Designing a helical minibinder for a bacterial DnaJ domain

A histidine sits in a loop at one end of this binding site, on a bacterial heat shock protein DnaJ domain protein. It belongs to the His-Pro-Asp motif that such domains use to stimulate Hsp70 chaperones.

Target sequence: MHSFEKIMKAKSLLGLREKASLKEIKNKYKNLMKKWHPDKHKDNYEQATQMSMQINEAYKIILDYCNSYEYPLDEESIKKSTYTPEEWWHNKFGHNQHNI

Starting binder sequence: GYYYFGDDDDDEDDDEEDDRMFRGMIQFYEDMIERDGRNSPALRRLFERERNSVKRFARRYKRRRRARRLRRHQ

In silico complex, binder last:
Amino acid sequence: MHSFEKIMKAKSLLGLREKASLKEIKNKYKNLMKKWHPDKHKDNYEQATQMSMQINEAYKIILDYCNSYEYPLDEESIKKSTYTPEEWWHNKFGHNQHNI
Amino acid sequence: GYYYFGDDDDDEDDDEEDDRMFRGMIQFYEDMIERDGRNSPALRRLFERERNSVKRFARRYKRRRRARRLRRHQ
């Protein structure tokens, strides 16, 4: 597993939000490689080559993170990922008069 | 095992996309070897190392993906 710093750098380089699907991550990678391809940056060819290499490395780091992630399977996490916004609201505040 | 006609699955489409992306990454480094590596042995060695690293990564990635699917179905 890569270090926290490496993963955070990779996330930042790929421009990933706090939540991203694997499909979004793949699309970000593809778009960044198209943008930074050295052929499109003849004035900055060496810089674009280095950026492309960094994008490749960042993508590998993020893929390793995603493959090693342990999905939370506790009841609350499953409810969070499966309930509609209305269900989530009702479950969280449905009988709120006793405690707040 | 029992589905030798099994194709066109969503998992298979994702696998093919992953394979295409790894091949694209490898091709990027092969293009750099051919273009920049002609004029610099140091750059050639760098890009060859990176290409080989991608190949090893892709093999590990595919192996892990297959193992996770087998565990979920058993």
């Amino acid at each position: 597993m890569h270090s926290f710093e490496k993963i955070m750098k990779a996330k930042s380089l790929l421009g990933l939000r706090e939540k991203a699907s694997l499909k979004e991550i793949k699309n970000k990678y593809k778009n960044l490689m198209k943008k930074w391809h050295p052929d499109k940056h003849k004035d900055n060819y060496e810089q674009a080559t280095q950026m492309s290499m960094q994008i490749n490395e960042a993508y590998k780091i993020i893929l390793d993170y995603c493959n090693s992630y342990e999905y939370p399977l506790d009841e609350e996490s499953i409810k969070k990922s499966t309930y509609t916004p209305e269900e989530w609201w009702h479950n969280k505040f449905g009988h709120n008069q006793h405690n707040i | 095992g029992y589905y030798y006609f099994g194709d066109d699955d969503d998992d298979e489409d994702d696998d093919e996309e992953d394979d295409r992306m790894f091949r694209g990454m490898i091709q990027f480094y092969e293009d750099m070897i051919e273009r920049d590596g002609r004029n610099s042995p140091a750059l050639r060695r760098l890009f060859e190392r990176e290409r080989n690293s991608v190949k090893r990564f892709a093999r590990r990635y595919k192996r892990r993906r297959r193992a996770r699917r087998l565990r979920r179905h058993q």

The binder has 74 residues, with an opening loop followed by two helices. All structures and binding changes here come from a computational model judging predicted interfaces, and none is measured. Each candidate makes two substitutions in the binder and is compared with the baseline, the best design so far.

Candidate 1. Binder Ser53 hydrogen-bonds to target Lys60, and Phe57, also in the second helix, rests against target Lys60, Leu63 and Asp64. Are Ser53 to Pro and Phe57 to Leu a help, a hindrance, or neither? Result: A major predicted hindrance. The model finds no reliable bound arrangement. Proline may distort the helix, and leucine may cover too little of the target.

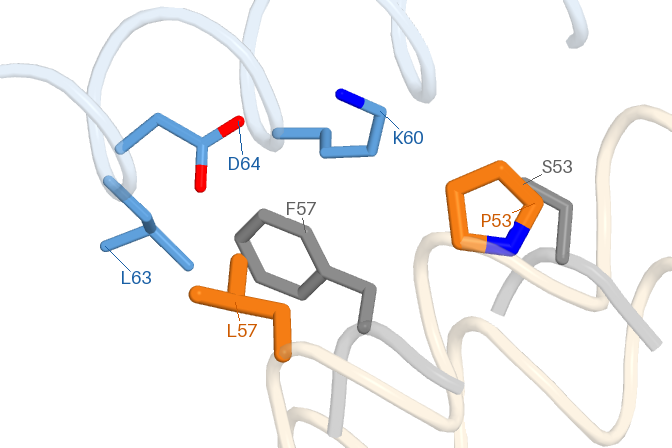
Phe57 to Leu and Ser53 to Pro near target Lys60, Leu63 and Asp64, with old side chains gray, new ones orange and target residues blue. Throughout, dashed lines are the polar contacts of just the one model drawn; the text counts only contacts that most of the models share.

Candidate 2. Met25, in the binder's first helix, nestles among target Tyr29, Asn56, Tyr59 and Lys60. Arg68, in the second, grazes target Cys66, Asn67 and Tyr71. With Met25 to Trp and Arg68 to Trp, is binding increased, decreased, or unchanged? Result: Sharply decreased, in the prediction. The binder's placement becomes uncertain, perhaps because a rigid double ring cannot fit where flexible methionine does.

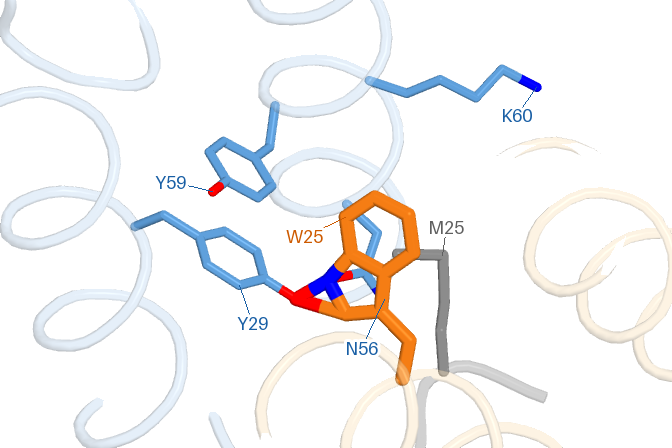
Met25 to Trp among target Tyr29, Asn56, Tyr59 and Lys60.

Candidate 3. Glu17, in the binder's first helix, forms a salt bridge with target Lys30, while Phe57 covers target Lys60, Leu63 and Asp64. Are Glu17 to Gly and Phe57 to Ile worth making? Result: Probably not; binding is predicted to fall steeply. No dependable complex emerges. Glycine removes a charge and favors helices poorly, and isoleucine lacks the ring, so either could be responsible.

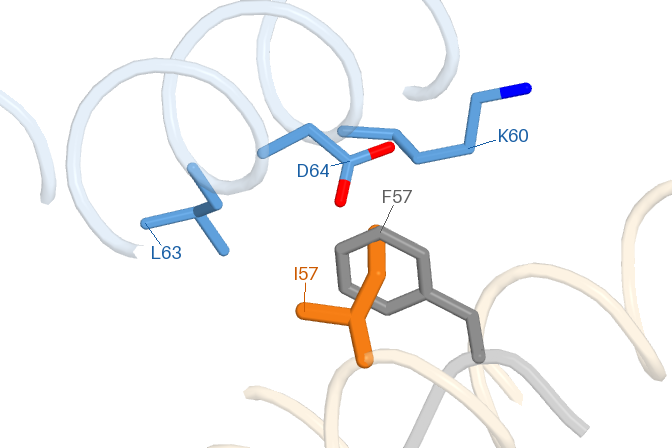
Phe57 to Ile beside target Lys60, Leu63 and Asp64.

Candidate 4. Binder Phe57 lies over target Lys60, Leu63 and Asp64, and Arg68 skims the area around target Asn67. What is the verdict on Phe57 to Ile with Arg68 to Leu? Result: A large hindrance to predicted binding. Ile57 keeps only target Lys60, and Leu68 makes no lasting contact. Binder Glu50 gains a salt bridge to target Lys60, but this apparently cannot make up for the lost packing.

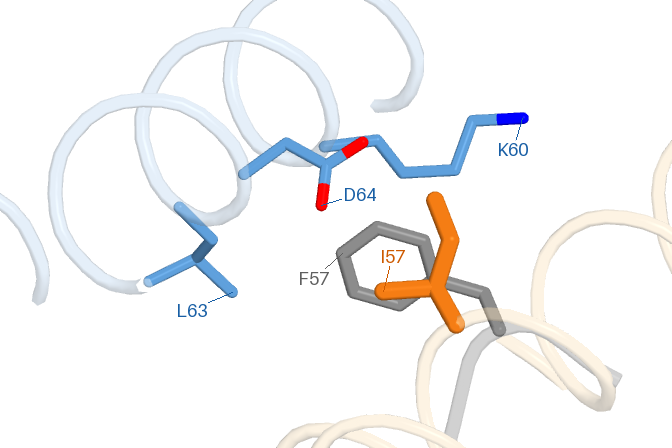
Phe57 to Ile against target Lys60, Leu63 and Asp64.

Candidate 5. Binder Glu17 pairs with target Lys30, and Phe57 sits on the patch around target Leu63. How would you classify the effect of Glu17 to Phe and Phe57 to Arg? Result: Predicted binding is greatly decreased. The model cannot place the binder with confidence. Arginine might suit target Asp64, but it is probably a poor partner for the leucine, and the salt bridge at 17 is sacrificed too.

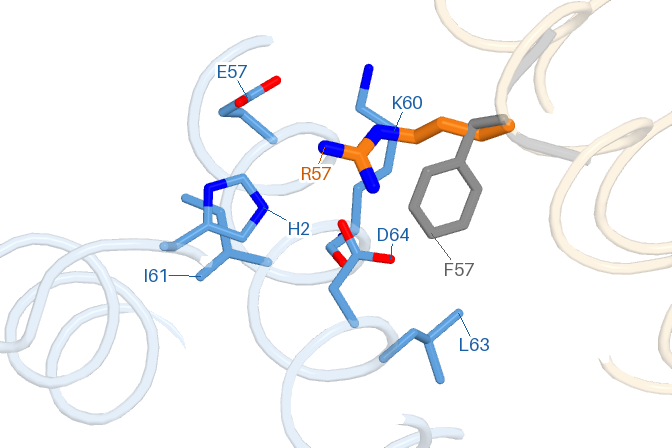
Phe57 to Arg, overlaid on the baseline's pose, near target Glu57, Lys60, Leu63 and Asp64.

Candidate 6. Met32, in the binder's first helix, lightly touches target Pro38, Tyr45 and Thr49, and Arg68 brushes target Asn67 and its neighbors. Are Met32 to Tyr and Arg68 to Val worth it? Result: Probably not; a large drop in binding is predicted. Tyr32 settles against target Pro38 and Tyr45, while Val68 has no steady partner. The contacts do not explain so large a loss.

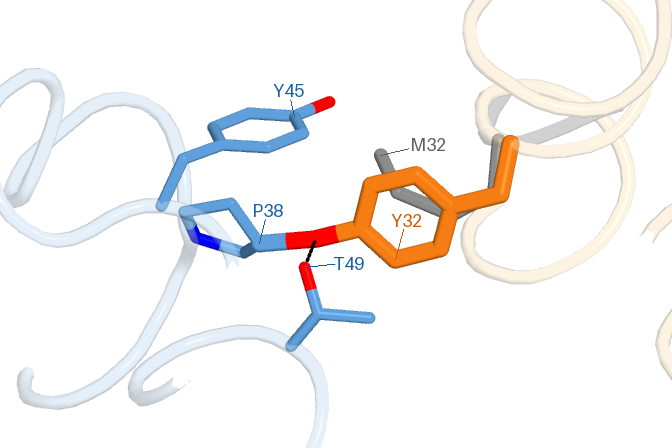
Met32 to Tyr beside target Pro38, Tyr45 and Thr49.

Candidate 7. Gly6, in the binder's loop, has no steady contact. Met21, in the first helix, lies against target Lys26, Tyr29, Lys30 and Tyr59. Do Gly6 to Ser and Met21 to Leu help, hinder, or neither? Result: A predicted help, and this becomes the baseline. Leu21 keeps target Tyr29 and Lys30, and Ser6 grazes target Lys30 and Lys34. Binder Met25 leaves target Tyr29, but the loop joins in: binder Phe5 meets that tyrosine, and Tyr2 reaches target His37 and Lys40. This added surface may explain the gain, though neither substitution can be credited alone.

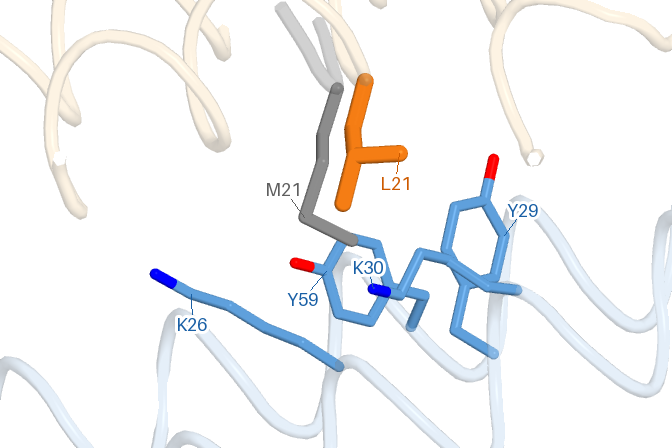
Met21 to Leu among target Lys26, Tyr29, Lys30 and Tyr59.

Candidate 8. Binder Glu17 bridges to target Lys30, and Leu21 presses on target Tyr29 and Lys30. Do Glu17 to Arg and Leu21 to Tyr increase binding, decrease it, or leave it unchanged? Result: A severe decrease is predicted, with no trustworthy placement. Arginine brings positive charge to a lysine-rich surface, and tyrosine may crowd the space that leucine fills.

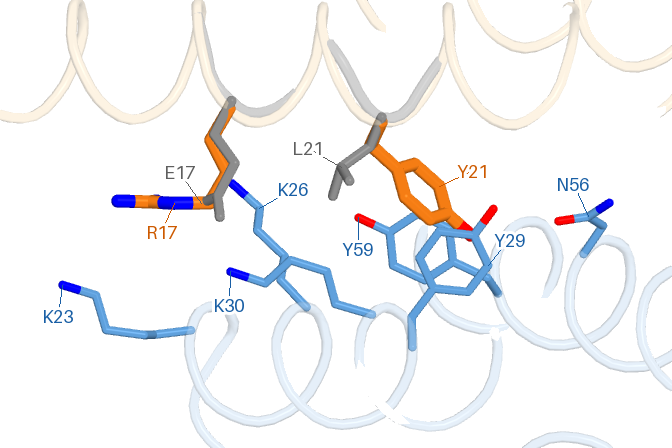
Leu21 to Tyr and Glu17 to Arg, overlaid on the baseline's pose, near target Lys23, Lys26, Tyr29 and Lys30.

Candidate 9. In the binder's first helix, Tyr29 leans on target Met53 and Arg35 pairs with target Asp39. Is it worth trying Tyr29 to Gln and Arg35 to Lys? Result: Probably not; binding is predicted to fall. Lys35 preserves the salt bridge, and binder Met25 regains target Tyr29, but Gln29 only brushes target Asn56. Losing the ring's cover over target Met53 seems the likelier cost.

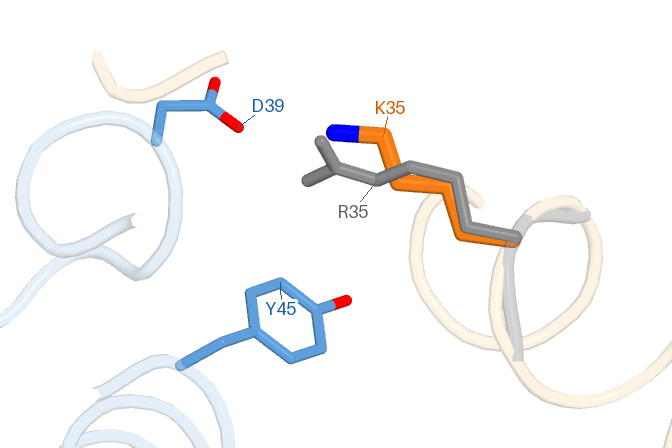
Arg35 to Lys near target Asp39 and Tyr45.

Candidate 10. Late in the binder's second helix, Arg64 bridges to target Asp64 and lies against target Asn67, to which Arg68 hydrogen-bonds. Are Arg64 to Tyr and Arg68 to Tyr a help, a hindrance, or neither? Result: Neither, really, in the prediction, so the baseline stays. Tyr64 keeps target Asn67, and Tyr68 has no regular contact. The lost polar links probably contribute little at this exposed edge.

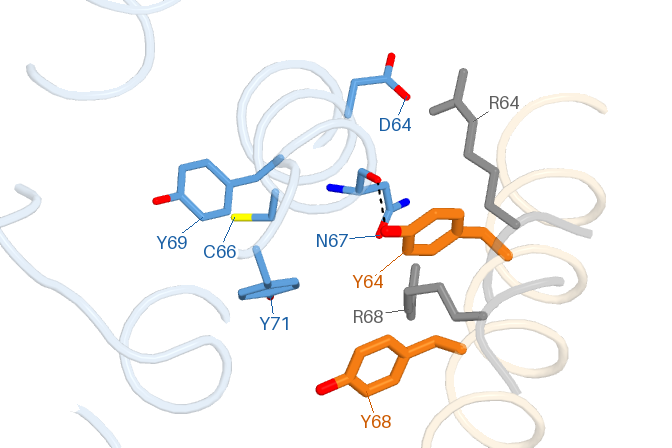
Arg64 to Tyr and Arg68 to Tyr near target Asp64, Cys66, Asn67 and Tyr71.

Candidate 11. Binder Arg35 pairs with target Asp39, and Phe57 spans target Lys60, Leu63 and Asp64. Is binding increased, decreased, or unchanged by Arg35 to Gln and Phe57 to Gln? Result: Heavily decreased, the model predicts. It settles on no convincing complex. Glutamine supplies neither a charge nor a broad nonpolar face, so both ends of the interface may loosen.

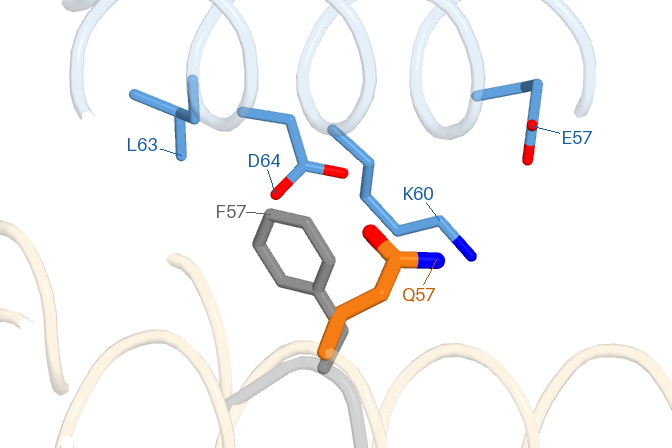
Phe57 to Gln, overlaid on the baseline's pose, beside target Glu57, Lys60, Leu63 and Asp64.

Candidate 12. Binder Tyr29 rests on target Met53, and Tyr61, in the second helix, on target Leu63 and Asn67. Are Tyr29 to Trp and Tyr61 to Ser worthwhile? Result: Probably not; far weaker binding is expected. The binder has no well-defined position. Tryptophan may be too bulky for the middle of the interface, and serine is probably too short to reach target Leu63.

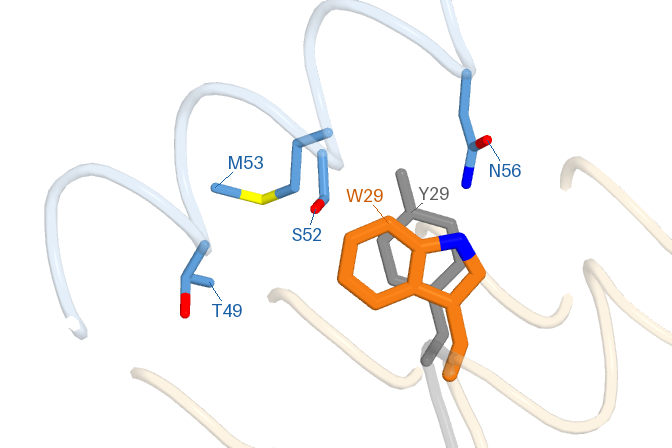
Tyr29 to Trp near target Thr49, Ser52, Met53 and Asn56.

Candidate 13. Binder Leu21 touches target Tyr29 and Lys30, and Phe28, further along the first helix, fits among target His37, Pro38, Ser52 and Met53. What is your verdict on Leu21 to Met and Phe28 to Gln? Result: A serious predicted hindrance. Met21 recovers its original contacts, and Gln28 hydrogen-bonds to target Ser52 and Asn56. Binder Met25 regains target Tyr29, and binder Tyr29 bonds to target Asn56. However, the loop contacts gained in candidate 7 by binder Tyr2 and Phe5 disappear. The new bonds seem a poor exchange for nonpolar packing.

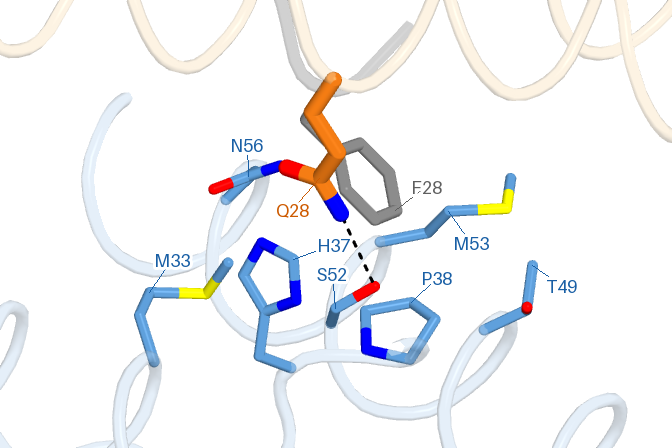
Phe28 to Gln among target His37, Pro38, Ser52, Met53 and Asn56.

Candidate 14. Binder Phe28 contacts target His37, Pro38, Ser52 and Met53, while Tyr61 lies on target Leu63 and Asn67. Which way does binding move with Phe28 to Leu and Tyr61 to Arg? Result: It is predicted to be essentially unchanged, and the baseline stays. Leu28 holds target His37 and Pro38, and Arg61 grazes target Leu63. Hydrogen bonds appear from the backbone at binder Asp14 to target Lys26, and from binder Arg64 to target Asn67. Nonpolar character may matter more than a ring at 28, although these bonds could mask a loss.

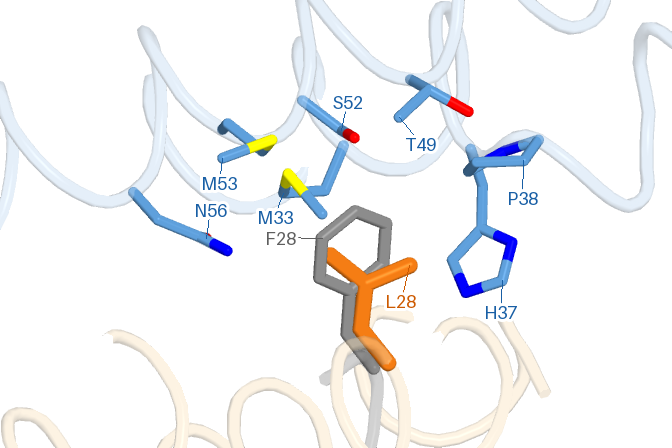
Phe28 to Leu among target His37, Pro38, Ser52 and Met53.

Candidate 15. Phe5, in the binder's loop, covers target Tyr29, Met33 and His37, and Asp18, in the first helix, bridges to target Lys26. Are Phe5 to Ile and Asp18 to Met worth it? Result: Probably not; predicted binding plunges. No credible docking remains. Isoleucine may anchor the loop less well than a ring, and methionine cannot offset the lysine's charge.

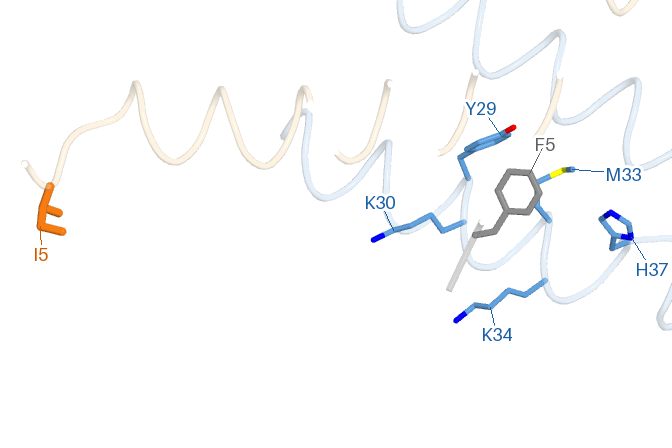
Phe5 to Ile, overlaid on the baseline's pose, near target Tyr29, Met33 and His37.

Candidate 16. Asp14, in the binder's first helix, just reaches target Lys26. Glu50, in the second, sits near the similarly charged target Glu57. Would Asp14 to Glu and Glu50 to Asp help, hinder, or neither? Result: They are predicted to hinder greatly, leaving the binder's position unresolved. Both substitutions preserve charge, and the contacts offer no clear explanation.

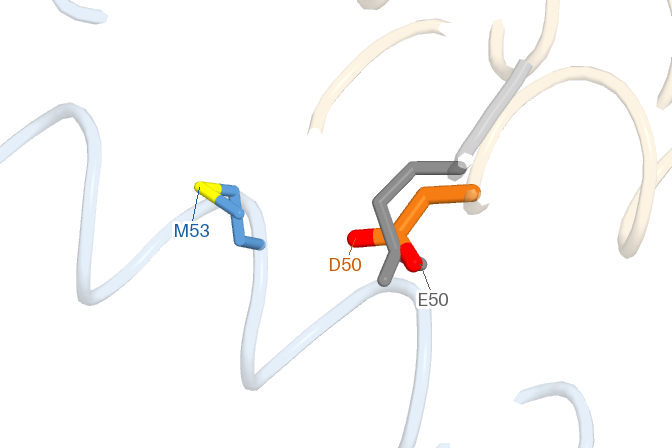
Glu50 to Asp beside target Met53.

Candidate 17. Tyr2, in the binder's loop, lies against target His37 and Lys40, and Phe47, in the second helix, against target Met53. Do Tyr2 to Ile and Phe47 to Gln raise binding, lower it, or leave it alone? Result: A much lower affinity is predicted, with no reliable complex. Removing both rings plausibly weakens the loop's hold and the nonpolar cluster around the methionine.

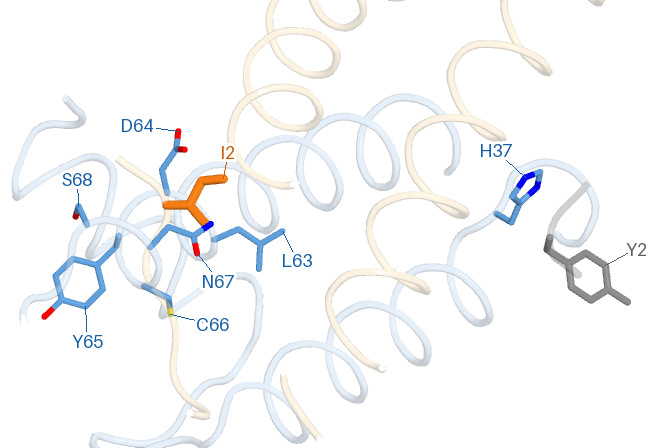
Tyr2 to Ile, overlaid on the baseline's pose, with target His37 and the stretch from Leu63 to Ser68.

Candidate 18. Asp36, at the end of the binder's first helix, both touches and hydrogen-bonds to target Tyr45. Val54, in the second helix, grazes target Lys60. Are Asp36 to Leu and Val54 to Ser worth making? Result: Probably, yes. A gain in binding is predicted, and this becomes the baseline. Leu36 lies against target Tyr45, whose hydrogen bond now comes from binder Arg35, and Ser54 bonds to target Lys60. Binder Tyr29 bonds to target Asn56 and Tyr2 adds target Asp39, while Phe28 leaves target His37. Leucine likely suits the aromatic ring and serine the lysine's tip, but their shares cannot be separated.

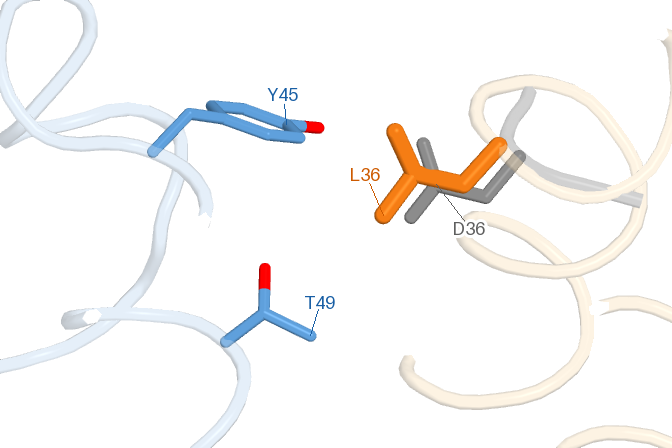
Asp36 to Leu near target Tyr45 and Thr49.

Candidate 19. In the binder's second helix, Leu43 has no steady target contact and Arg64 pairs with target Asp64. What is the verdict on Leu43 to Lys and Arg64 to Glu? Result: Neither help nor hindrance is predicted, and the baseline stays. Lys43 forms a salt bridge with target Glu46, while Glu64 merely brushes target Asn67. One bridge may replace the other, or both may matter little.

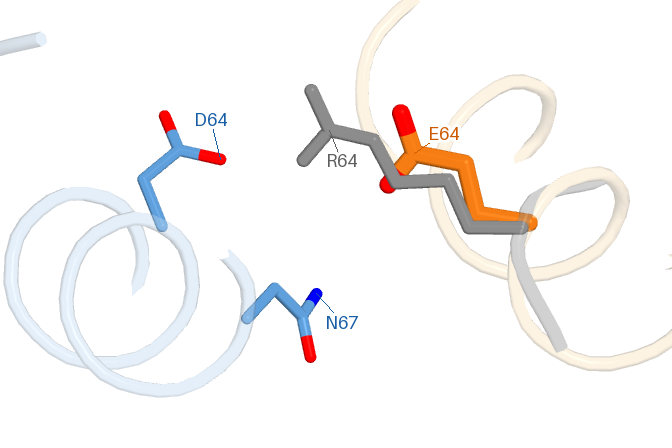
Arg64 to Glu near target Asp64 and Asn67.

The best design overall is candidate 18, which carries Gly6 to Ser, Met21 to Leu, Asp36 to Leu and Val54 to Ser. It has a confidently modelled interface and is predicted to bind far better than the start.

Final binder sequence: GYYYFSDDDDDEDDDEEDDRLFRGMIQFYEDMIERLGRNSPALRRLFERERNSSKRFARRYKRRRRARRLRRHQ

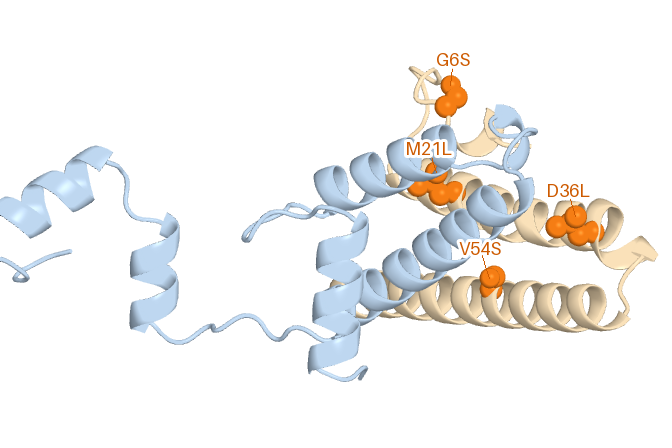
The final complex, with the target pale blue, the binder pale orange and the side chains that differ from the start as orange spheres.

What does this target want from a binder? Because the substitutions come in pairs, preferences at single positions remain inferences. The predictions favor a nonpolar core: binder Leu21 on target Tyr29 and Lys30, flexible Met25 by target Tyr59, Phe or Leu at 28 against target Pro38, and Tyr29 and Phe47 on target Met53. They favor keeping binder Phe57 over target Leu63, since every candidate replacing it fares far worse, and keeping the loop rings Tyr2 and Phe5 along the target's stretch from Tyr29 to Lys40.

Around that core, the predictions favor acidic binder residues at 7, 17 and 18 facing the target's lysines, and a positive residue at 35 for target Asp39. They also favor the pairing of binder Leu36 on target Tyr45 with Ser54 at target Lys60. Binder positions 43 and 64 appear tolerant. The changes to avoid, on these predictions, are bulkier rings at binder positions 21, 25, 29 and 32, proline or glycine within the helices, and polar side chains in place of core packing.